The target is a fungal cytochrome b5 heme-binding domain-containing protein.

Target sequence: MEDRLLRQWNDWFPASAVDLSPSDLALYSGEDQTRPIYLGIDGEVFDVTSSKRMYGPGGAYHCFAGRDAARAFVTGCFETHLTHDLRGLSPTDLEGLAAWKTFFRTHQKYRRVGRVKNPTIHADIPIPKPCKPVVPVDVADTQKPLPVIQTQ

Starting minibinder sequence: MSEQALKQFLLMLELPMRMVDKLLEELKKSGGKNSEEIERKISDTIESMLDMKENFLRYFFKNR

Modelled complex:
């Protein structure tokens, strides 16, 4: 009964029809050619099979396939931020993440599959470290004065 | 949208750029073997970058 009702609801309201575990999501990395390719971004899961060249095995974005790597979308740390952990990101960073979610929701060829049940990040787990230099707001003031030629 | 959203979008281009750099190094080391396959992979990666740039930039300017 409940499975049949959920399937009917998903047919009419697909935006939140399926609730995947992270291990279930990992089955959709494209390594199994009989399955579509999914990615998650901040709890939402999208079917990106139409872009198999980019997200499938050997594609430039394969690191996102089969997982929720929302942090890497924001930070560009594609080796160390393949995680849903968003702790320590600024409100401005999260605005960019919201733009990414809207991009996937409105893409003409991607379908929203549902959600992924991301595990709670325990406080004992360290916040992922930046992988790129942080650019200070006032770089010229902190490293070299702008009129260096005049003072030499 | 904000300057930060554009910056995040540009960061995503690093992955195909890294792939092209890696493939160019492989092409240089191959001494001609499999050069056609490596060149095809480079072309595919560049085409993906162009498609991605068009899609993301169109989205970025239409997201209001």
């Amino acid at each position: 009964m409940e499975d049949r009702l959920l399937r009917q609801w998903n047919d009419w309201f697909p935006a939140s029809a399926v609730d995947l575990s992270p291990s279930d999501l990992a089955l959709y990395s494209g390594e199994d050619q009989t399955r579509p390719i999914y990615l998650g971004i901040d709890g939402e899961v999208f079917d990106v099979t139409s872009s198999k060249r980019m997200y499938g095995p050997g594609g430039a974005y394969h690191c996102f396939a089969g997982r929720d790597a929302a942090r890497a979308f924001v930070t560009g740390c594609f080796e160390t931020h393949l995680t849903h952990d968003l702790r320590g990101l600024s409100p401005t960073d999260l605005e960019g993440l919201a733009a990414w979610k809207t991009f996937f929701r409105t893409h003409q060829k991607y379908r929203r599959v549902g959600r992924v049940k991301n595990p709670t990040i325990h406080a004992d787990i360290p916040i992922p470290k930046p992988c790129k230099p942080v650019v200070p707001v006032d770089v010229a003031d902190t490293q070299k004065p702008l009129p260096v030629i005049q003072t030499q | 949208m904000s300057e930060q959203a554009l910056k995040q979008f540009l960061l995503m281009l690093e992955l195909p750029m890294r792939m092209v750099d890696k493939l160019l190094e492989e092409l240089k080391k191959s001494g001609g073997k499999n050069s056609e396959e490596i060149e095809r992979k480079i072309s595919d990666t560049i085409e993906s970058m162009l498609d991605m740039k068009e899609n993301f930039l169109r989205y970025f300017f239409k997201n209001r």

All structures and binding effects described here are computational predictions, and none has been measured.

## Round 1: Leu13→Ile

Leu13→Ile, in the binder's first helix, is expected to hurt. Either side chain only grazes the target's Tyr61, but the binder shifts, and its Gln8 loses a hydrogen bond to the backbone of target Asp93 while other contacts come and go. Isoleucine's branch near the backbone may change how the helix sits. The starting design remains the current lead.

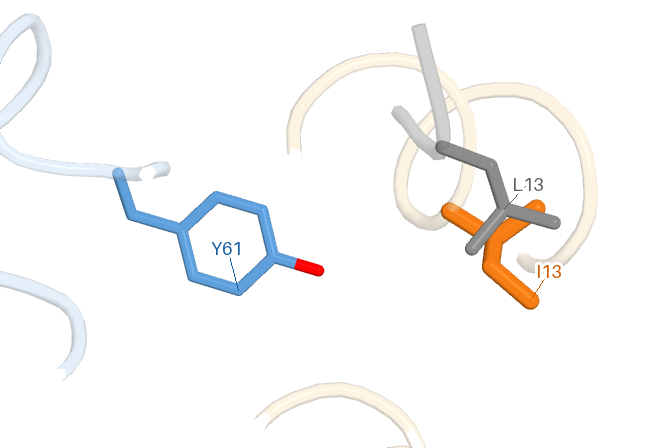
Leu13→Ile beside target Tyr61, with the old side chain in gray, the new one in orange and target residues in blue. These views use one predicted model apiece and draw its polar contacts as dashes; the discussion ignores those that don't recur across predictions.

## Round 2: Leu15→Met

Leu15→Met is expected to hurt badly and is dropped. On the first helix, leucine rests against the target's Tyr61 and Phe78, whereas the methionine variant cannot be placed reliably on the target. These rings may prefer a compact, branched partner to a long, flexible one.

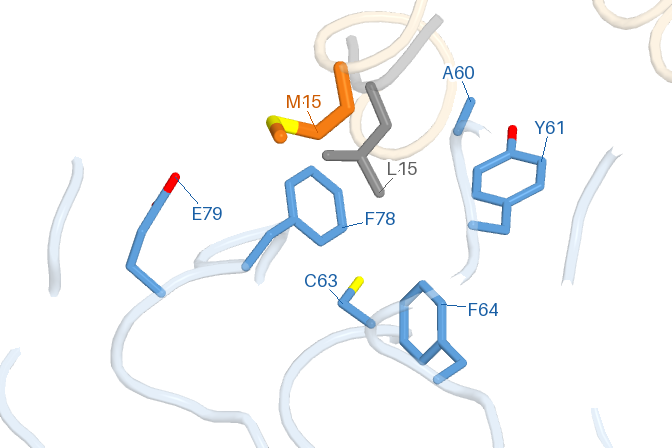
Leu15→Met laid onto the earlier pose, near target Tyr61, Phe64 and Phe78.

## Round 3: Glu47→Met

On the second helix, Glu47→Met is expected to make little difference. Glutamate forms a salt bridge with the target's Arg53, while methionine finds no lasting partner, so this charge pair looks dispensable. With nothing gained, the current lead keeps Glu47.

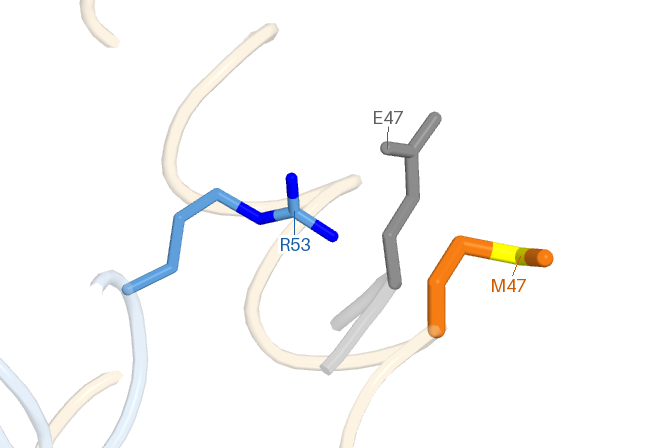
Glu47→Met beside target Arg53.

## Round 4: Arg18→Lys

No real change is expected from Arg18→Lys, and it is set aside. This first-helix arginine pairs with the target's Glu79 but also lies near its positively charged Lys132. Lysine engages neither, so losing an attraction may be offset by losing a repulsion.

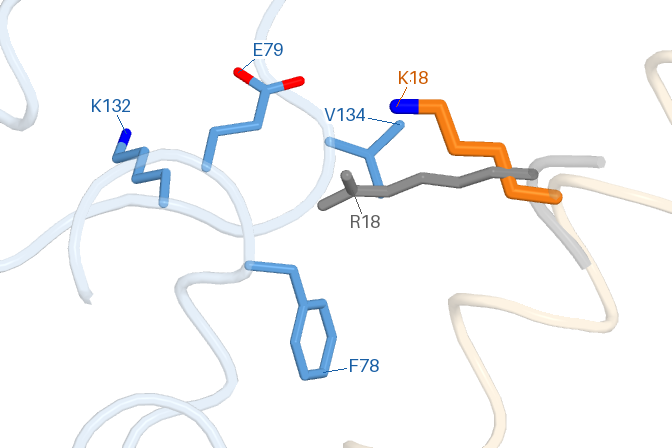
Arg18→Lys with target Phe78, Glu79 and Lys132.

## Round 5: Leu15→Val/Pro16→Arg/Met52→Tyr

Together, Leu15→Val/Pro16→Arg/Met52→Tyr are expected to hurt severely, and none is kept. All three original side chains touch the target's Tyr61, approaching from both helices. Reshaping that nonpolar cluster while adding a charge may disrupt it, but without a dependable pose for the variant, the cause stays uncertain.

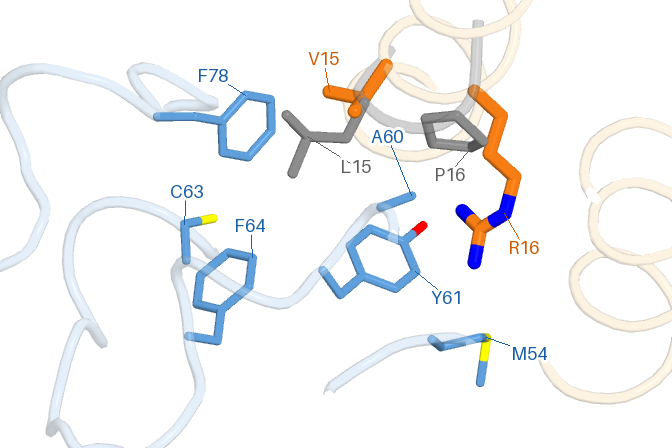
Leu15→Val/Pro16→Arg laid onto the earlier pose, near target Ala60, Tyr61 and Phe78.

## Round 6: Ala5→Met/Met49→Tyr

Ala5→Met/Met49→Tyr is expected to help and becomes the current lead. Early in the first helix, alanine hardly reaches the target's Gly96, whereas methionine stretches across its Ala99, Trp100 and Phe103. Binder position 49, on the second helix, has no consistent target contact before or after. Covering more nonpolar surface is the likelier explanation, although the substitutions are not tested separately.

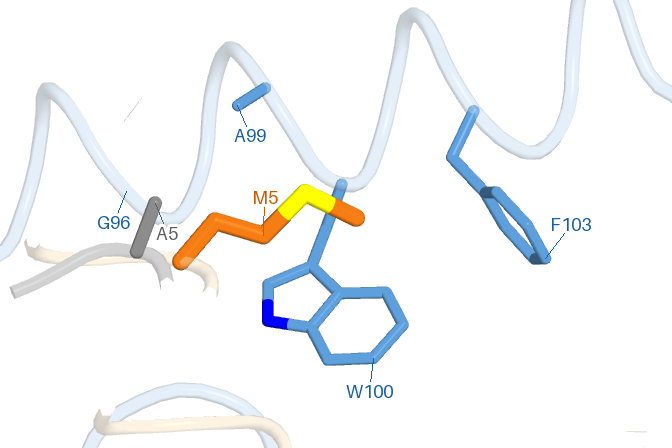
Ala5→Met near target Ala99, Trp100 and Phe103, with the old binder laid onto the new pose.

## Round 7: Gln8→Asn/Glu14→Trp

The first-helix pair Gln8→Asn/Glu14→Trp is expected to hurt a great deal and is discarded. Glutamine hydrogen-bonds to the target's Trp100 and the backbone of its Asp93. Asparagine, one carbon shorter, makes neither bond and only skims the surface. The new tryptophan finds no stable contact where glutamate had little to begin with. Lost reach at binder position 8 is a plausible cause, though either substitution could contribute.

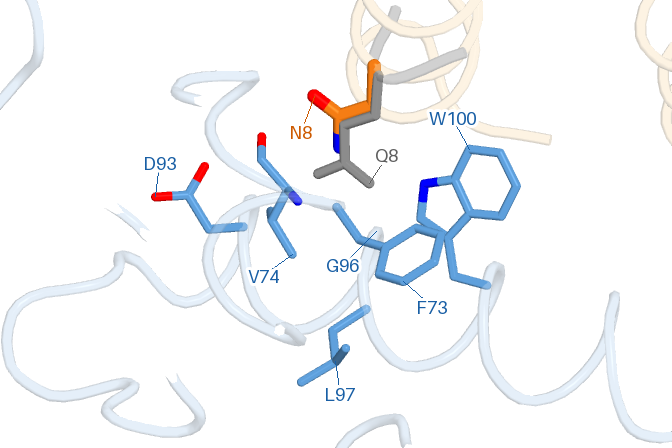
Gln8→Asn among target Val74, Asp93, Gly96 and Trp100.

## Round 8: Phe9→Leu

Phe9→Leu is expected to leave binding about where it is, so phenylalanine stays. The smaller side chain gives up most of its contact with the target's Trp100, and binder Met5 loses packing too. New contacts from binder Asp44 to target Arg53 and from binder Phe56 to target Phe103 may compensate.

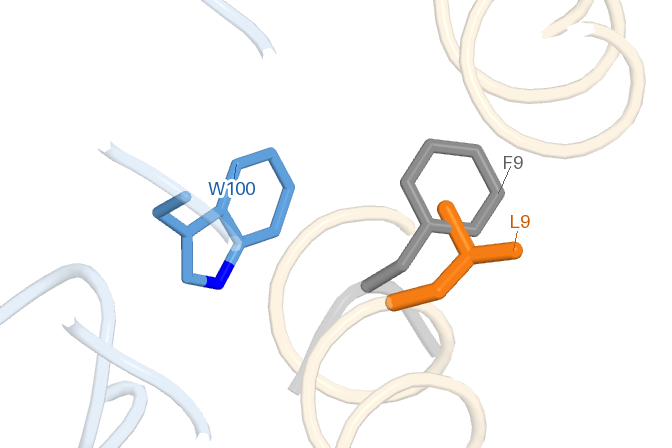
Phe9→Leu next to target Trp100.

## Round 9: Tyr59→Phe

Near the end of the second helix, Tyr59→Phe is expected to help, and it joins the current lead. Both rings lie against the target's Thr102 and Phe103, so the contacts alone do not explain the gain. One possibility is that tyrosine's hydroxyl sheds water here without getting a hydrogen bond in return, a cost phenylalanine avoids.

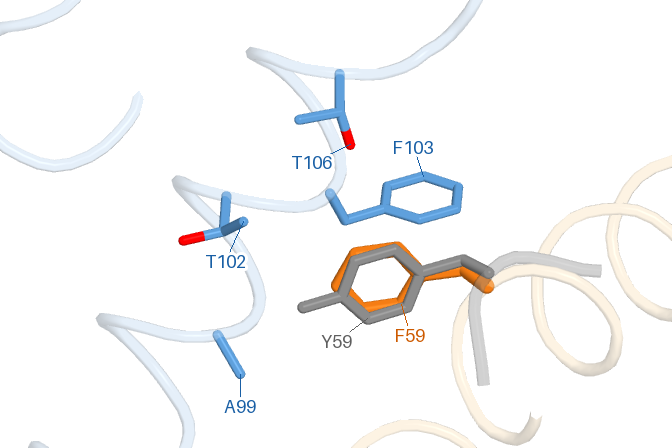
Tyr59→Phe with target Ala99, Thr102, Phe103 and Thr106.

## Round 10: Asp44→Glu

The expected effect of Asp44→Glu is neutral. Aspartate on the second helix forms a salt bridge with the target's Arg53, while the longer glutamate simply leans against it. As in round 3, a single charge pair with this arginine seems to matter little. Aspartate is retained.

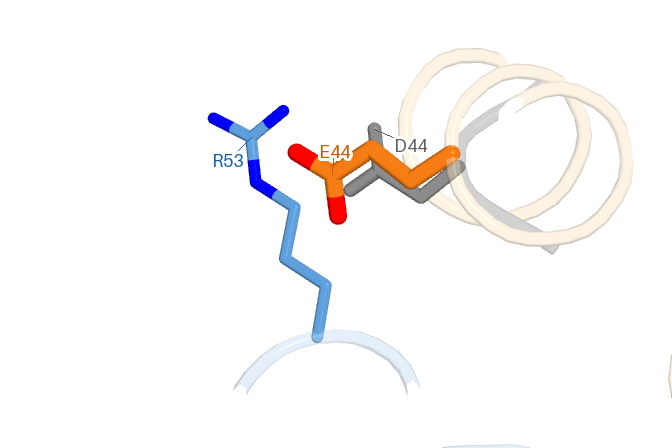
Asp44→Glu beside target Arg53.

## Round 11: Phe9→Asn/Pro16→His/Met19→His

Phe9→Asn/Pro16→His/Met19→His is expected to hurt sharply and goes no further. In the current lead, these first-helix residues cover the target's Trp100 and its loop from Gly59 to Tyr61. The variant has no trustworthy bound arrangement. More polar side chains probably suit those surfaces poorly, but their individual effects cannot be separated.

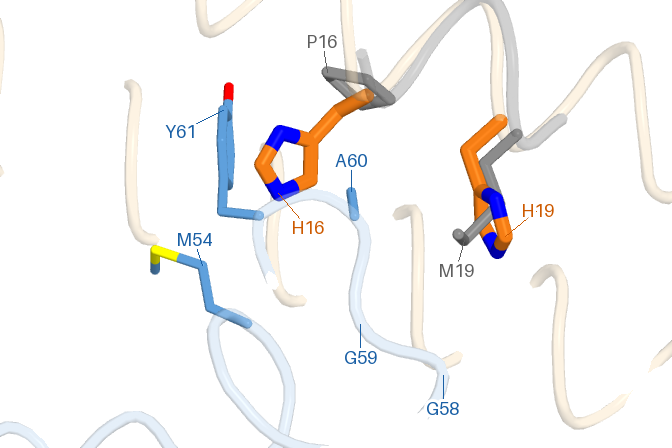
Pro16→His/Met19→His laid onto the earlier pose, near target Gly59, Ala60 and Tyr61.

## Round 12: Leu15→Ala/Asp44→Asn/Met52→Phe

Little net change is expected from Leu15→Ala/Asp44→Asn/Met52→Phe, and the current lead stands. Alanine still touches the target's Tyr61 and Phe78, while asparagine contacts its Arg53 without a salt bridge. Phenylalanine keeps methionine's partners and also reaches target Phe103. A neutral combination like this can hide gains and losses that cancel.

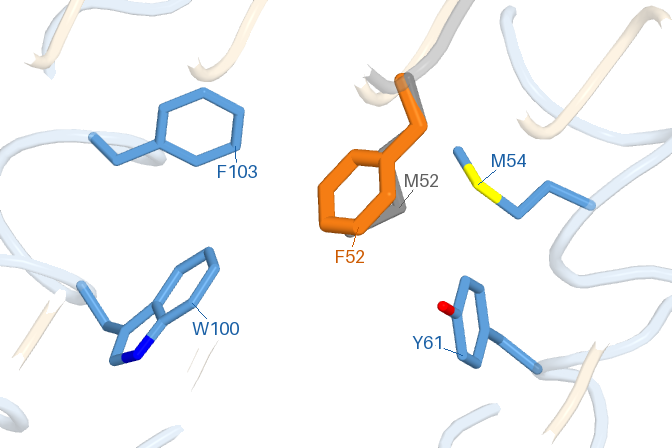
Met52→Phe among target Met54, Tyr61, Trp100 and Phe103.

## Round 13: Gln4→Leu/Leu15→Lys/Phe59→Tyr

The combination Gln4→Leu/Leu15→Lys/Phe59→Tyr is expected to hurt greatly and is not kept. Leucine at binder position 4 cannot make glutamine's hydrogen bond to target Asp93. Lysine bonds to the backbone of target Ala60, but brings a charge near the target's Tyr61 and Phe78 rings. Tyrosine undoes the favorable substitution of round 9. All three could share in the loss.

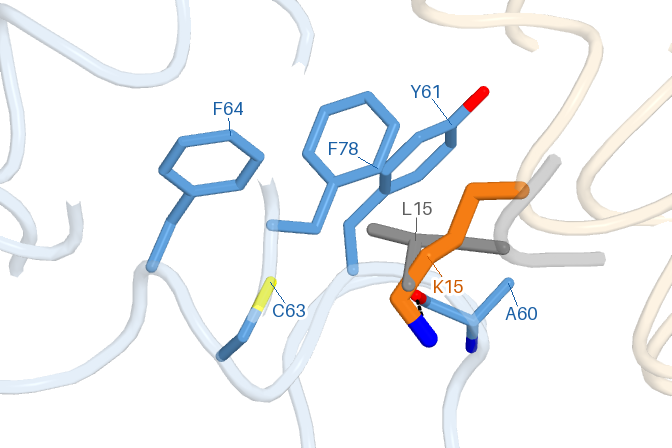
Leu15→Lys with target Ala60, Tyr61, Phe64 and Phe78.

## Round 14: Met52→Phe

On its own, Met52→Phe is expected to help, and it enters the current lead. From the second helix, the ring keeps contact with the target's Met54, Tyr61 and Trp100 and extends to its Phe103. A broad, rigid side chain appears to fit this aromatic patch well. This suggests that in round 12, Leu15→Ala, Asp44→Asn or both masked the benefit.

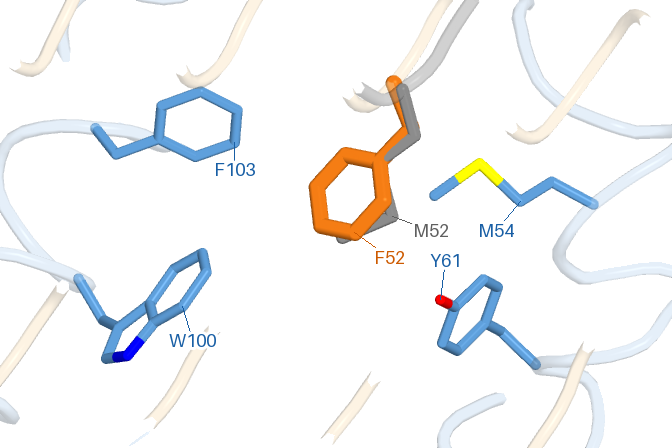
Met52→Phe facing target Met54, Tyr61, Trp100 and Phe103.

## Round 15: Phe9→Leu/Leu15→Ile/Phe56→Tyr

Phe9→Leu/Leu15→Ile/Phe56→Tyr is expected neither to help nor to hurt, and is left behind. Leucine again only brushes the target's Trp100, and binder Met5 again loses packing. Meanwhile, isoleucine adds a contact with target Phe64, and tyrosine on the second helix adds one with target Phe103. These changes may roughly balance.

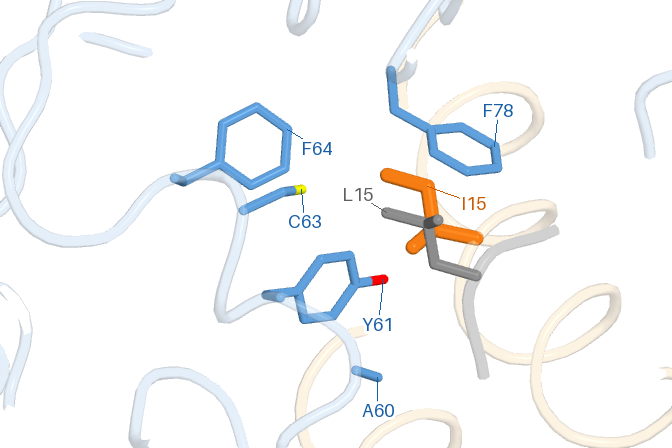
Leu15→Ile near target Tyr61, Phe64 and Phe78.

## Round 16: Gln4→Arg/Met12→Leu/Met19→Leu

Along the first helix, Gln4→Arg/Met12→Leu/Met19→Leu is expected to help, and all three pass into the current lead. Arginine turns a hydrogen bond with the target's Asp93 into a salt bridge. Binder Leu12 occupies methionine's pocket among target Tyr61, Phe64, Phe73, Phe78 and Trp100, while binder Leu19 touches target Gly59 as well as Ala60.

The charge pair may contribute, as may leucine having less flexibility to lose on binding. No single substitution can take the credit.

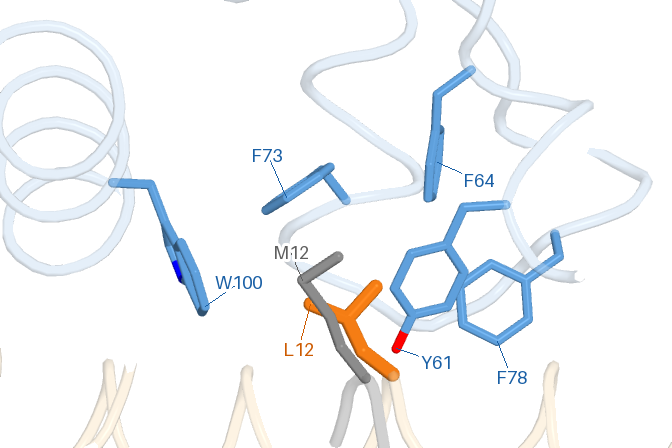
Met12→Leu surrounded by target Tyr61, Phe64, Phe73, Phe78 and Trp100.

## Round 17: Leu12→Phe/Leu15→Val/Phe52→Gln

Leu12→Phe/Leu15→Val/Phe52→Gln is expected to hurt substantially, leaving the current lead in place. Phenylalanine at binder position 12 meets the same aromatic residues but may crowd them. Valine touches the target's Ala60 in place of its Phe64, and polar glutamine loses target Trp100 and Phe103. Poorer packing across the aromatic patch is a reasonable reading of the combined result.

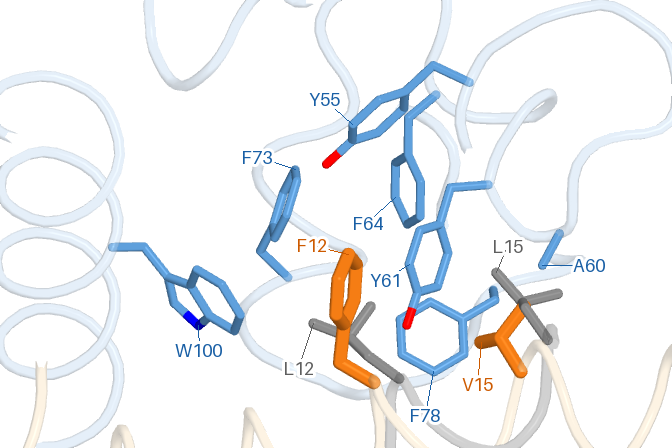
Leu12→Phe/Leu15→Val among target Tyr61, Phe64, Phe73, Phe78 and Trp100.

## Round 18: Leu19→Lys/Tyr49→Trp

With Leu19→Lys/Tyr49→Trp, predicted binding is essentially unchanged, and neither is adopted. Lysine stays against the target's Ala60 and hydrogen-bonds to the backbone of its Gly58, while tryptophan gains a hydrogen bond to target Tyr61. Such bonds may do little more than replace those made with water.

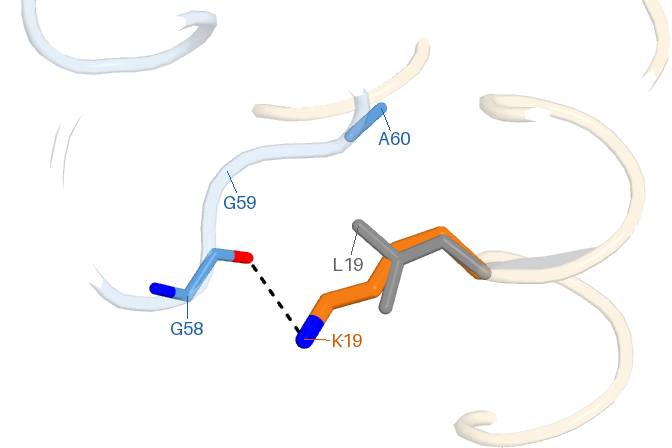
Leu19→Lys beside target Gly58, Gly59 and Ala60.

## What the predictions favor

The best design overall comes from round 16 and is predicted to be far better than the start. It carries Gln4→Arg/Ala5→Met/Met12→Leu/Met19→Leu/Met49→Tyr/Met52→Phe/Tyr59→Phe.

Final sequence: MSERMLKQFLLLLELPMRLVDKLLEELKKSGGKNSEEIERKISDTIESYLDFKENFLRFFFKNR

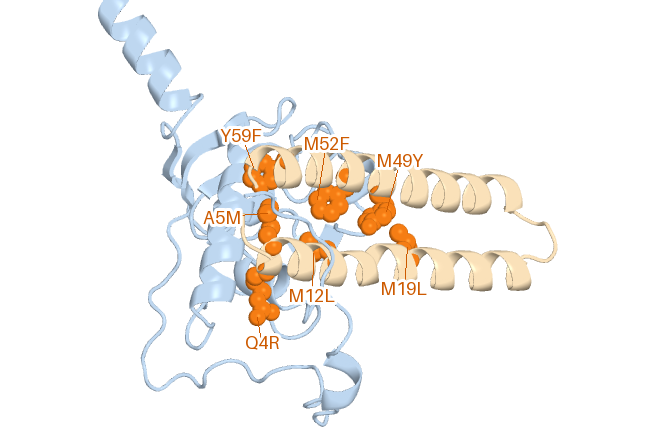
The final complex, with the target in pale blue, the binder in pale orange and side chains that differ from the start as orange spheres.

The predictions favor well-fitted nonpolar side chains over the target's aromatic patch. On the binder's first helix, Leu12 fills the central pocket, Leu15 and Pro16 lie against target Tyr61, and Met5 reaches target Ala99 and Trp100. On the second helix, phenylalanines at positions 52 and 59 both meet target Phe103. These two have the clearest support, since each is expected to help as a single substitution.

The favored polar contacts center on the target's Asp93, with a glutamine at binder position 8 long enough to reach its backbone and an arginine at position 4 to pair with its charge, though both are judged only from combinations. Individual salt bridges from binder positions 18, 44 and 47 appear optional.

The predictions argue against methionine at binder position 15, where no replacement tried shows an advantage over leucine. With less certainty about individual causes, they also disfavor shortening position 8, enlarging position 12, and putting polar or charged side chains at positions 9, 15, 16 and 52.